# Mutating a minibinder against an aconitase X swivel domain

The target was an aconitase X swivel domain-containing protein from Actinomycetes, possibly a single domain of it. Its site was largely helical, mixing hydrophobic and acidic side chains.

Target sequence: MLVGGTAAAEVRATSEMLSLWGGVDPATGTVIDHRHPLCGQSITGTILVLPKGKGSSTGSYVLLDALVAGTAPAGIILREVDEIISLGAVVHEEFHGATIPVVVLDDEWFQMALTARRAEVRRDGTVVLHA

Starting minibinder, 63 residues: PSYADFERNPRARRALRRLKRIMRENADAYASPEDLERQIAQIKLDLFNYYVMLMRKYPSLSR

Folding the sequences together gives this model.
């Protein structure tokens, strides 16, 4: 578990990397990258499943803005360690008092997460997937 | 806000400590120990730039 917390919500999943910088509107929580499979869909309040964020450290600013605005995911499931997503979540917790869980799953569990309808992240790092 | 203010800020210090821990506990995700340390140095700069933006956007946090 990269960032601790609890969440239970619908899954919004992609096997494609998503740029938080320029790919998501933090004011609305909507994917705005027209080339991305999730374009037009909201990530607000979902368990967002993606292999890794795409792009530079400026993506952490977008995640923080979304957390402050209340439009962020309820939790994030990754395939790979992502220090940029972690930066956004950690800073929000330290400066604003709350954050979302960020966890990494190995490939077998990550592939199952991509097709789940709902997921739960528990404080001990346990991930529960529901079809 | 200055770099000195950033280095003294208790929330920024905790955030950096937590990020360093995350990165060091996942050292296998980096190409080498030298790469890990370069990325830690970069994350510190990213945190400072973020701190500057945060203090400008939410001035009440500077209290």
């Amino acid at each position: 578990m990269l960032v601790g917390g609890t969440a239970a919500a619908e899954v919004r999943a992609t096997s494609e990397m998503l740029s938080l910088w320029g790919g998501v509107d933090p004011a609305t929580g909507t994917v705005i990258d027209h080339r991305h499979p999730l374009c037009g869909q909201s990530i607000t309040g979902t368990i967002l499943v993606l292999p890794k964020g795409k792009g530079s450290s400026t993506g952490s600013y977008v995640l923080l803005d979304a957390l402050v605005a209340g439009t962020a995911p309820a939790g994030i499931i990754l395939r790979e360690v992502d220090e940029i997503i972690s930066l956004g979540a950690v800073v929000h917790e330290e400066f604003h008092g709350a954050t979302i869980p960020v966890v990494v799953l190995d490939d077998e569990w990550f592939q199952m997460a991509l097709t789940a309808r709902r997921a739960e992240v528990r404080r001990d790092g346990t991930v529960v997937l529901h079809a | 806000p200055s770099y000195a203010d950033f280095e003294r800020n208790p929330r920024a210090r905790r955030a950096l400590r937590r990020l360093k821990r995350i990165m060091r506990e996942n050292a296998d995700a980096y190409a080498s120990p030298e790469d890990l340390e370069r990325q830690i140095a970069q994350i510190k700069l990213d945190l400072f730039n973020y701190y500057v933006m945060l203090m400008r956007k939410y001035p009440s946090l500077s209290r």

The binder's second helix lay against target Val90, Glu93 and Glu94, while its third ran past target Tyr61, Leu64, Leu87 and Phe95. All structures and binding effects here were computed, not measured. Each round mutated the working design, the best so far.

## Round 1: Met23→Trp

Binder Met23, in helix 2, rested on target Glu83. Introducing tryptophan lowered predicted affinity and was not kept. The ring also reached target Val81, Asp82 and Ser86, but binder Tyr30 lost its hydrogen bond to Glu83, and other packing slipped. The extra bulk probably displaced its neighbours.

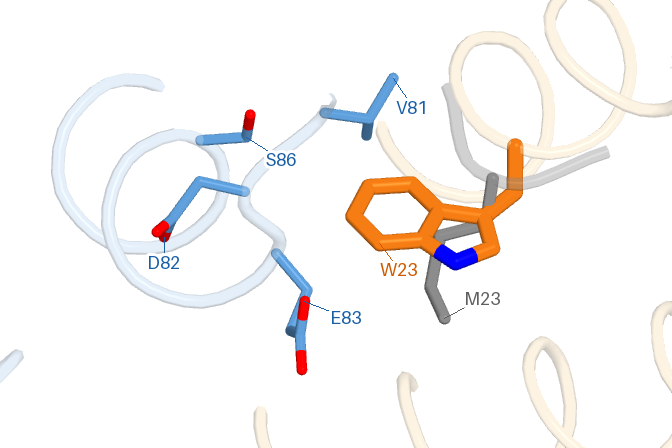
Met23→Trp near target Val81, Asp82, Glu83 and Ser86, with the old side chain gray, the new orange and the target blue. Each close-up shows one of several predicted models, with close polar atoms joined by dashes; the text counts only contacts that most of the models share.

## Round 2: Leu54→Phe

Binder Leu54, in helix 3, touched target Phe95. After this mutation, the modelled binder held on more loosely, so leucine stayed. Phenylalanine added target His96, but binder Leu61 left Phe95, suggesting crowding.

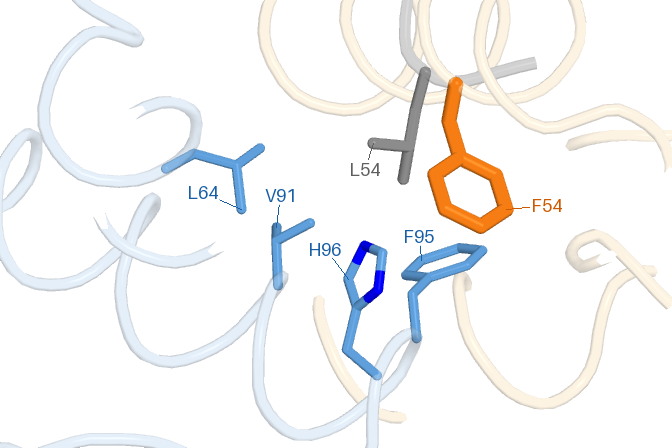
Leu54→Phe beside target Leu64, Val91, Phe95 and His96.

## Round 3: Ala15→Val, Asn26→Gln, Leu54→Pro

Binder Ala15 met target Glu94, the loop residue Asn26 met Val81, and Leu54 met Phe95. The mutations made predicted binding far weaker and were discarded. Val15 and Gln26 gained target Val90 and Leu2, respectively, but binder positions 51, 54 and 55 all lost Phe95. Proline disrupts helices and was the likeliest culprit, though it was not tested alone.

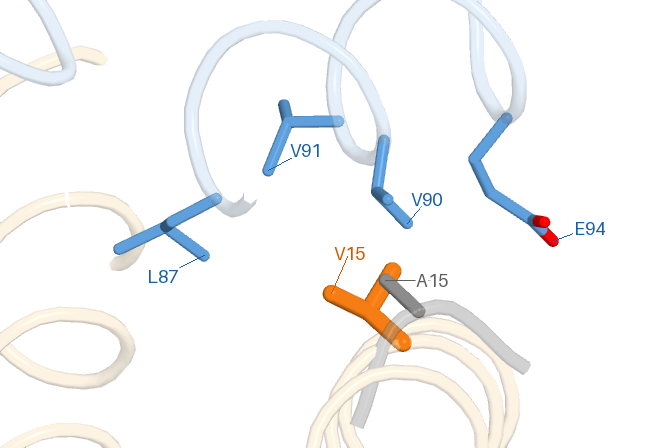
Ala15→Val near target Leu87, Val90, Val91 and Glu94.

## Round 4: Arg11→Lys, Asn49→Tyr, Tyr51→Phe

Binder Arg11 lay against target Glu94 and Phe95, Asn49 grazed Tyr61, and Tyr51 touched Phe95. Relative to the working design, predicted affinity stayed near baseline, and the set was not adopted. Lys11 and Phe51 preserved the old contacts, as conservative replacements often do, while Tyr49 found no lasting partner.

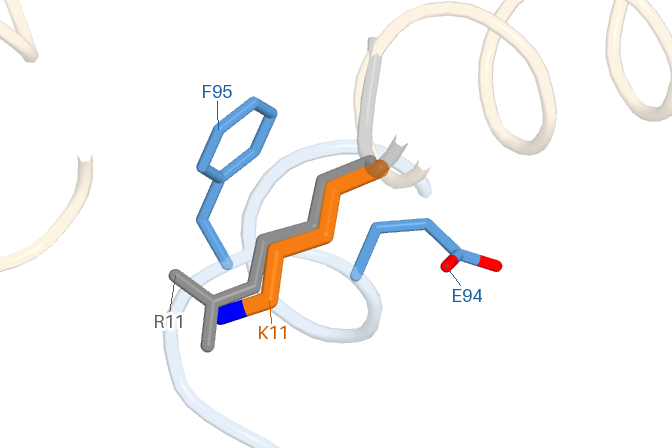
Arg11→Lys beside target Glu94 and Phe95.

## Round 5: Tyr51→Met

Binder Tyr51 sat in helix 3 against target Phe95. Introducing methionine reduced computed affinity, so tyrosine remained. Met51 still reached Phe95, but binder Met55 lost it and Tyr58 lost target His96. A rigid ring may have supported this cluster better than a flexible chain.

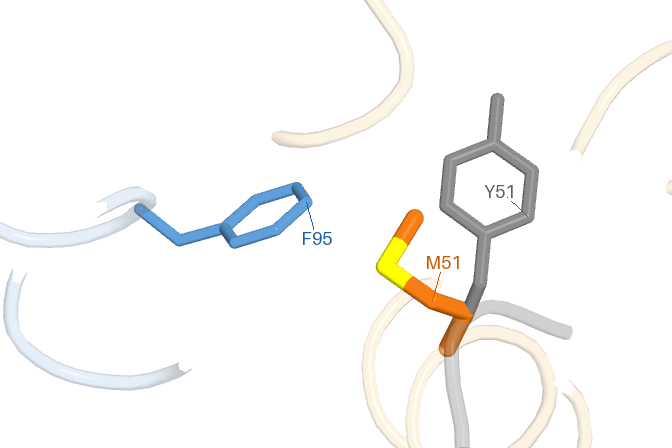
Tyr51→Met beside target Phe95.

## Round 6: Ala12→Asp

Binder Ala12, in helix 2, only brushed target Phe95. With aspartate, the predicted hold was much looser, and the mutation was dropped. Asp12 was equally peripheral, yet packing on target Leu87, Glu94 and Phe95 was lost elsewhere. A carboxylate was probably unwelcome beside an aromatic ring and an acidic patch.

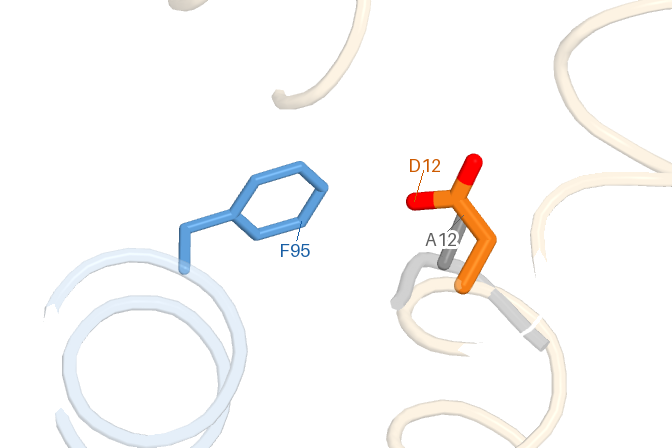
Ala12→Asp near target Phe95.

## Round 7: Tyr58→Phe

Binder Tyr58, in the loop after helix 3, touched target Val68 and His96. The mutation made predicted binding stronger and entered the working design. Phe58 kept both partners, and binder Met53 gained target Leu64. Shedding a hydroxyl that had no target partner at this stage may have helped.

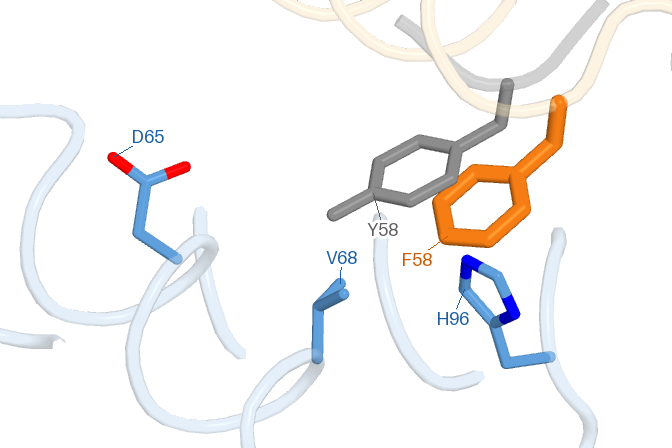
Tyr58→Phe near target Asp65, Val68 and His96.

## Round 8: Tyr50→Leu

In the working design, binder Tyr50 lay among target Tyr61, Leu64, Leu87 and Val91, hydrogen-bonding to the backbone of Ser60 and Tyr61. Against that baseline, leucine raised predicted affinity and was carried forward. It gave up the hydrogen bonds but kept the packing and added Ser60, while binder Met53 reached Tyr61. A compact aliphatic side chain apparently fitted this hydrophobic pocket better.

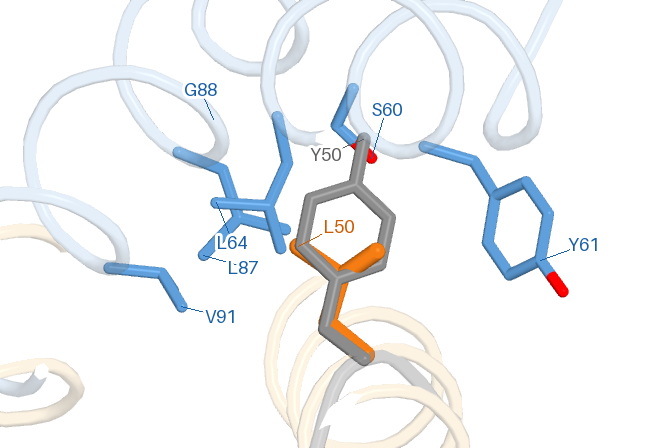
Tyr50→Leu among target Ser60, Tyr61, Leu64, Leu87, Gly88 and Val91.

## Round 9: Leu54→Phe

Binder Leu54 now touched target Leu64 as well as Phe95. Introducing phenylalanine again lowered predicted affinity and was set aside. The ring added target His96 with no contacts lost, so the contacts did not explain the decline.

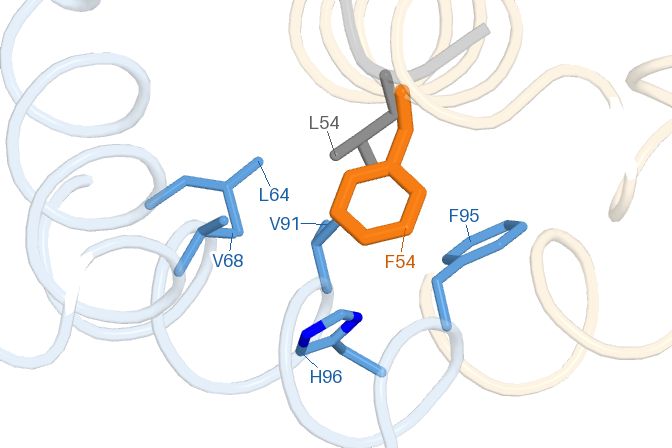
Leu54→Phe among target Leu64, Val68, Val91, Phe95 and His96.

## Round 10: Arg11→Lys, Ile43→Phe, Met53→Arg

Binder Arg11 touched target Phe95 and hydrogen-bonded to the Glu94 backbone. In helix 3, Ile43 met Glu83 and Leu87, and Met53 met Tyr61 and Leu64. After these mutations, the modelled binder held on less tightly, and none was kept. Lys11 lost the hydrogen bond, and Phe43 traded Leu87 for Ile84. Arg53 formed a salt bridge with target Asp65, but both it and binder Leu50 lost Leu64. Poorer hydrophobic packing plausibly outweighed the new charge pair.

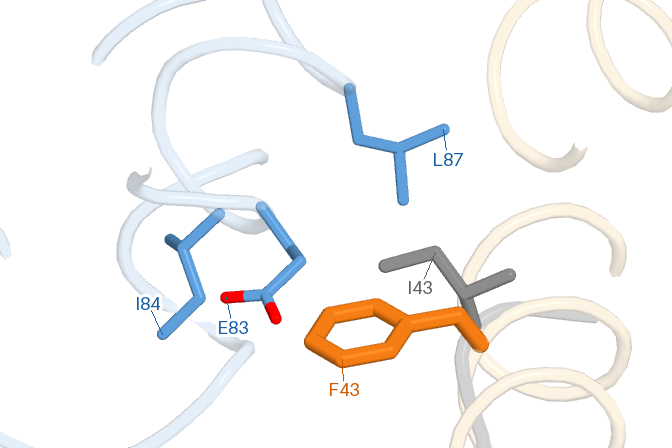
Ile43→Phe near target Glu83, Ile84 and Leu87.

## Round 11: Met53→Phe, Leu54→Phe, Phe58→Tyr

Binder Met53 covered target Tyr61 and Leu64, Leu54 covered Leu64 and Phe95, and Phe58 covered Val68 and His96. Together the mutations strengthened predicted binding, giving a new working design. Phe53 added target Asp65, Phe54 added His96, and Tyr58 left His96 and hydrogen-bonded to Asp65. Binder Leu61 shifted from Phe95 to His96. Phe54 alone had been unfavorable, as had Tyr58 relative to phenylalanine, so the rings may have fitted cooperatively. No single mutation could be credited.

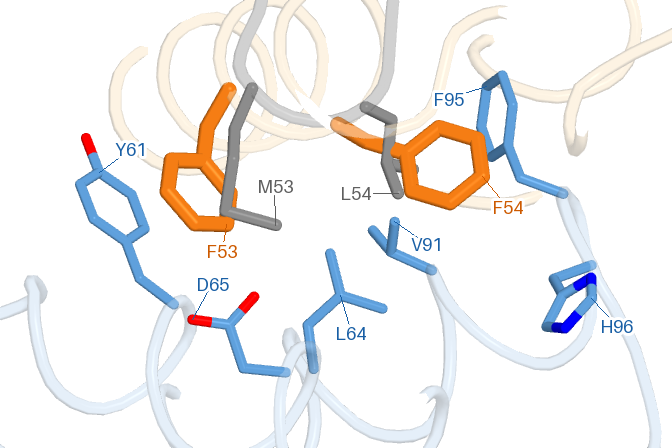
Leu54→Phe and Met53→Phe against target Tyr61, Leu64, Asp65, Val91, Phe95 and His96.

## Round 12: Lys57→Asn

Binder Lys57, at the end of helix 3, formed a salt bridge with target Asp65. With asparagine, predicted affinity remained about level with the working design, which kept lysine. Asn57 had no persistent target contact, suggesting that the bridge was dispensable.

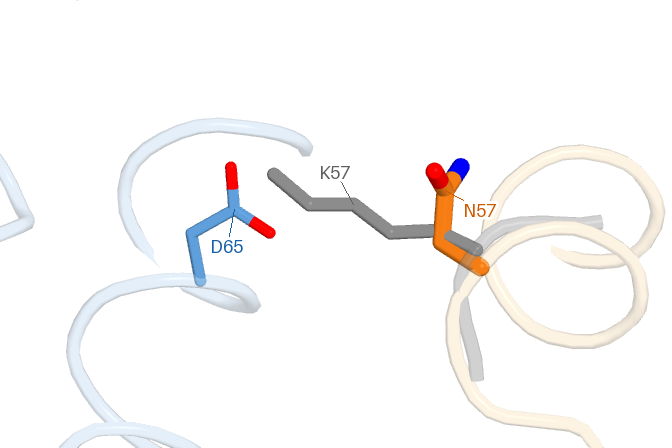
Lys57→Asn near target Asp65.

## Round 13: Asp46→Ser

Binder Asp46, in helix 3, leaned on target Ser57. Introducing serine left computed affinity essentially unchanged, and it was not adopted. Ser46 only skimmed target Ser57 and Leu87, so the original contact probably contributed little.

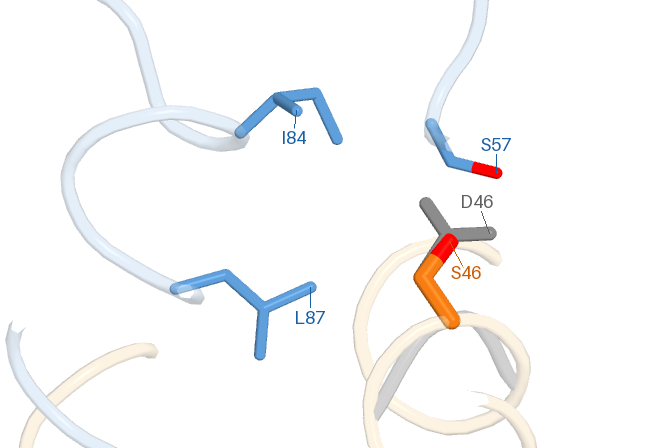
Asp46→Ser near target Ser57, Ile84 and Leu87.

## Round 14: Ala12→His, Arg18→His, Leu47→Tyr

Binder Ala12 grazed target Phe95, and Leu47 touched Leu87. Arg18 lay on target Val90, forming salt bridges with Glu93 and Glu94. After the mutations, the predicted grip was looser, and they were discarded. His12 settled on Phe95 and Tyr47 added target Val91, but binder Leu50 lost Val91 and Tyr51 lost Phe95. His18, shorter and mostly neutral, formed neither salt bridge. Lost charge pairing and crowding could both have contributed.

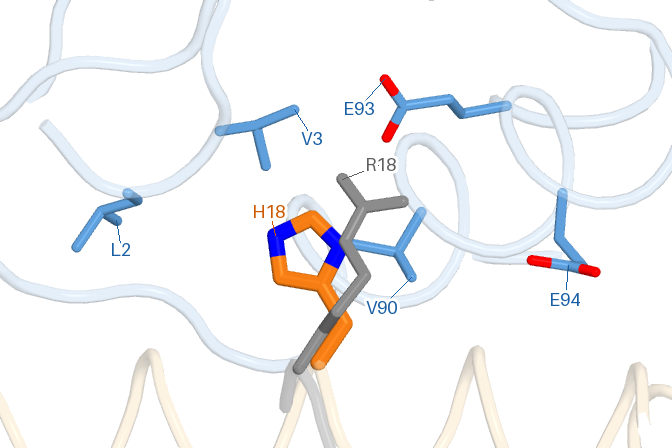
Arg18→His near target Leu2, Val3, Val90, Glu93 and Glu94.

## Round 15: Phe53→Tyr

Binder Phe53 spanned target Tyr61, Leu64 and Asp65. The mutation made little difference to predicted binding, so phenylalanine stayed. Tyr53 hydrogen-bonded to Asp65 but lost Leu64, perhaps an even exchange.

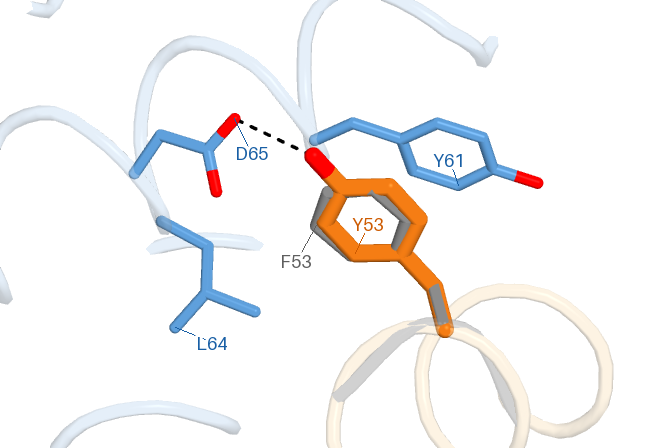
Phe53→Tyr beside target Tyr61, Leu64 and Asp65.

## Round 16: Lys57→Leu

Binder Lys57 still paired with target Asp65. Relative to the working design, leucine sharply lowered predicted affinity and was not kept. Leu57 made no lasting target contact, but neither had the tolerated asparagine, so losing the bridge could not explain the drop. This position may simply have needed a polar side chain.

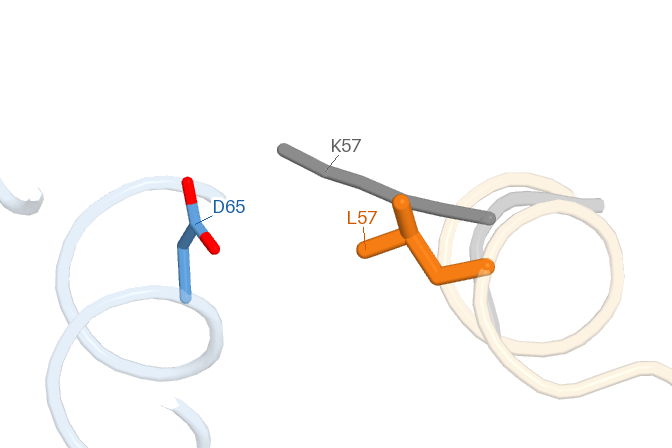
Lys57→Leu near target Asp65.

## The final design

The best design came from round 11. It differed from the start by Tyr50→Leu, Met53→Phe and Leu54→Phe, with position 58 back at tyrosine. Its predicted binding was far better than the starting design's, and its interface was modelled with confidence.

Final sequence: PSYADFERNPRARRALRRLKRIMRENADAYASPEDLERQIAQIKLDLFNLYVFFMRKYPSLSR

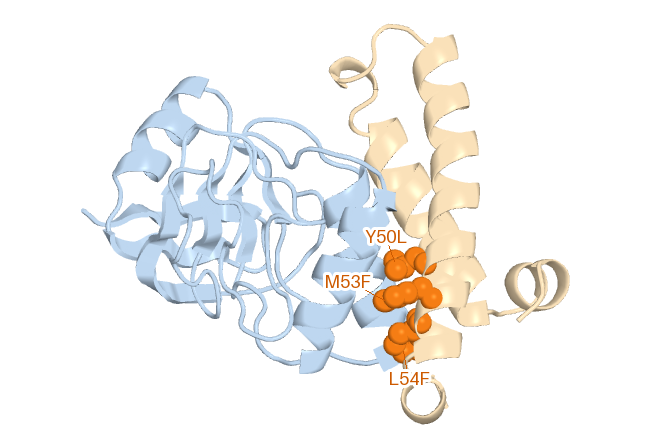
The final complex, with the target pale blue, the binder pale orange and side chains that differ from the start as orange spheres.

## What this target wants from a binder

The predictions favored close hydrophobic packing from helix 3. Binder position 50 preferred leucine to tyrosine among target Tyr61, Leu64, Leu87 and Val91. Position 53 accepted phenylalanine or tyrosine over target Tyr61, and position 51 suited an aromatic ring against Phe95. Phe54 appeared in an improvement only alongside Phe53 and Tyr58; otherwise leucine at 54 and phenylalanine at 58 were favored.

On helix 2, binder Arg14 and Arg18 complemented the acidic patch of target Glu93 and Glu94, though neither was tested alone. Position 57 tolerated polar lysine or asparagine, and position 46 either aspartate or serine.

The predictions argued against aspartate at binder position 12, tryptophan at 23, methionine at 51, leucine at 57 and probably proline within helix 3. Added contacts were no guarantee of better predicted binding, especially when they came at the expense of a neighbour's packing.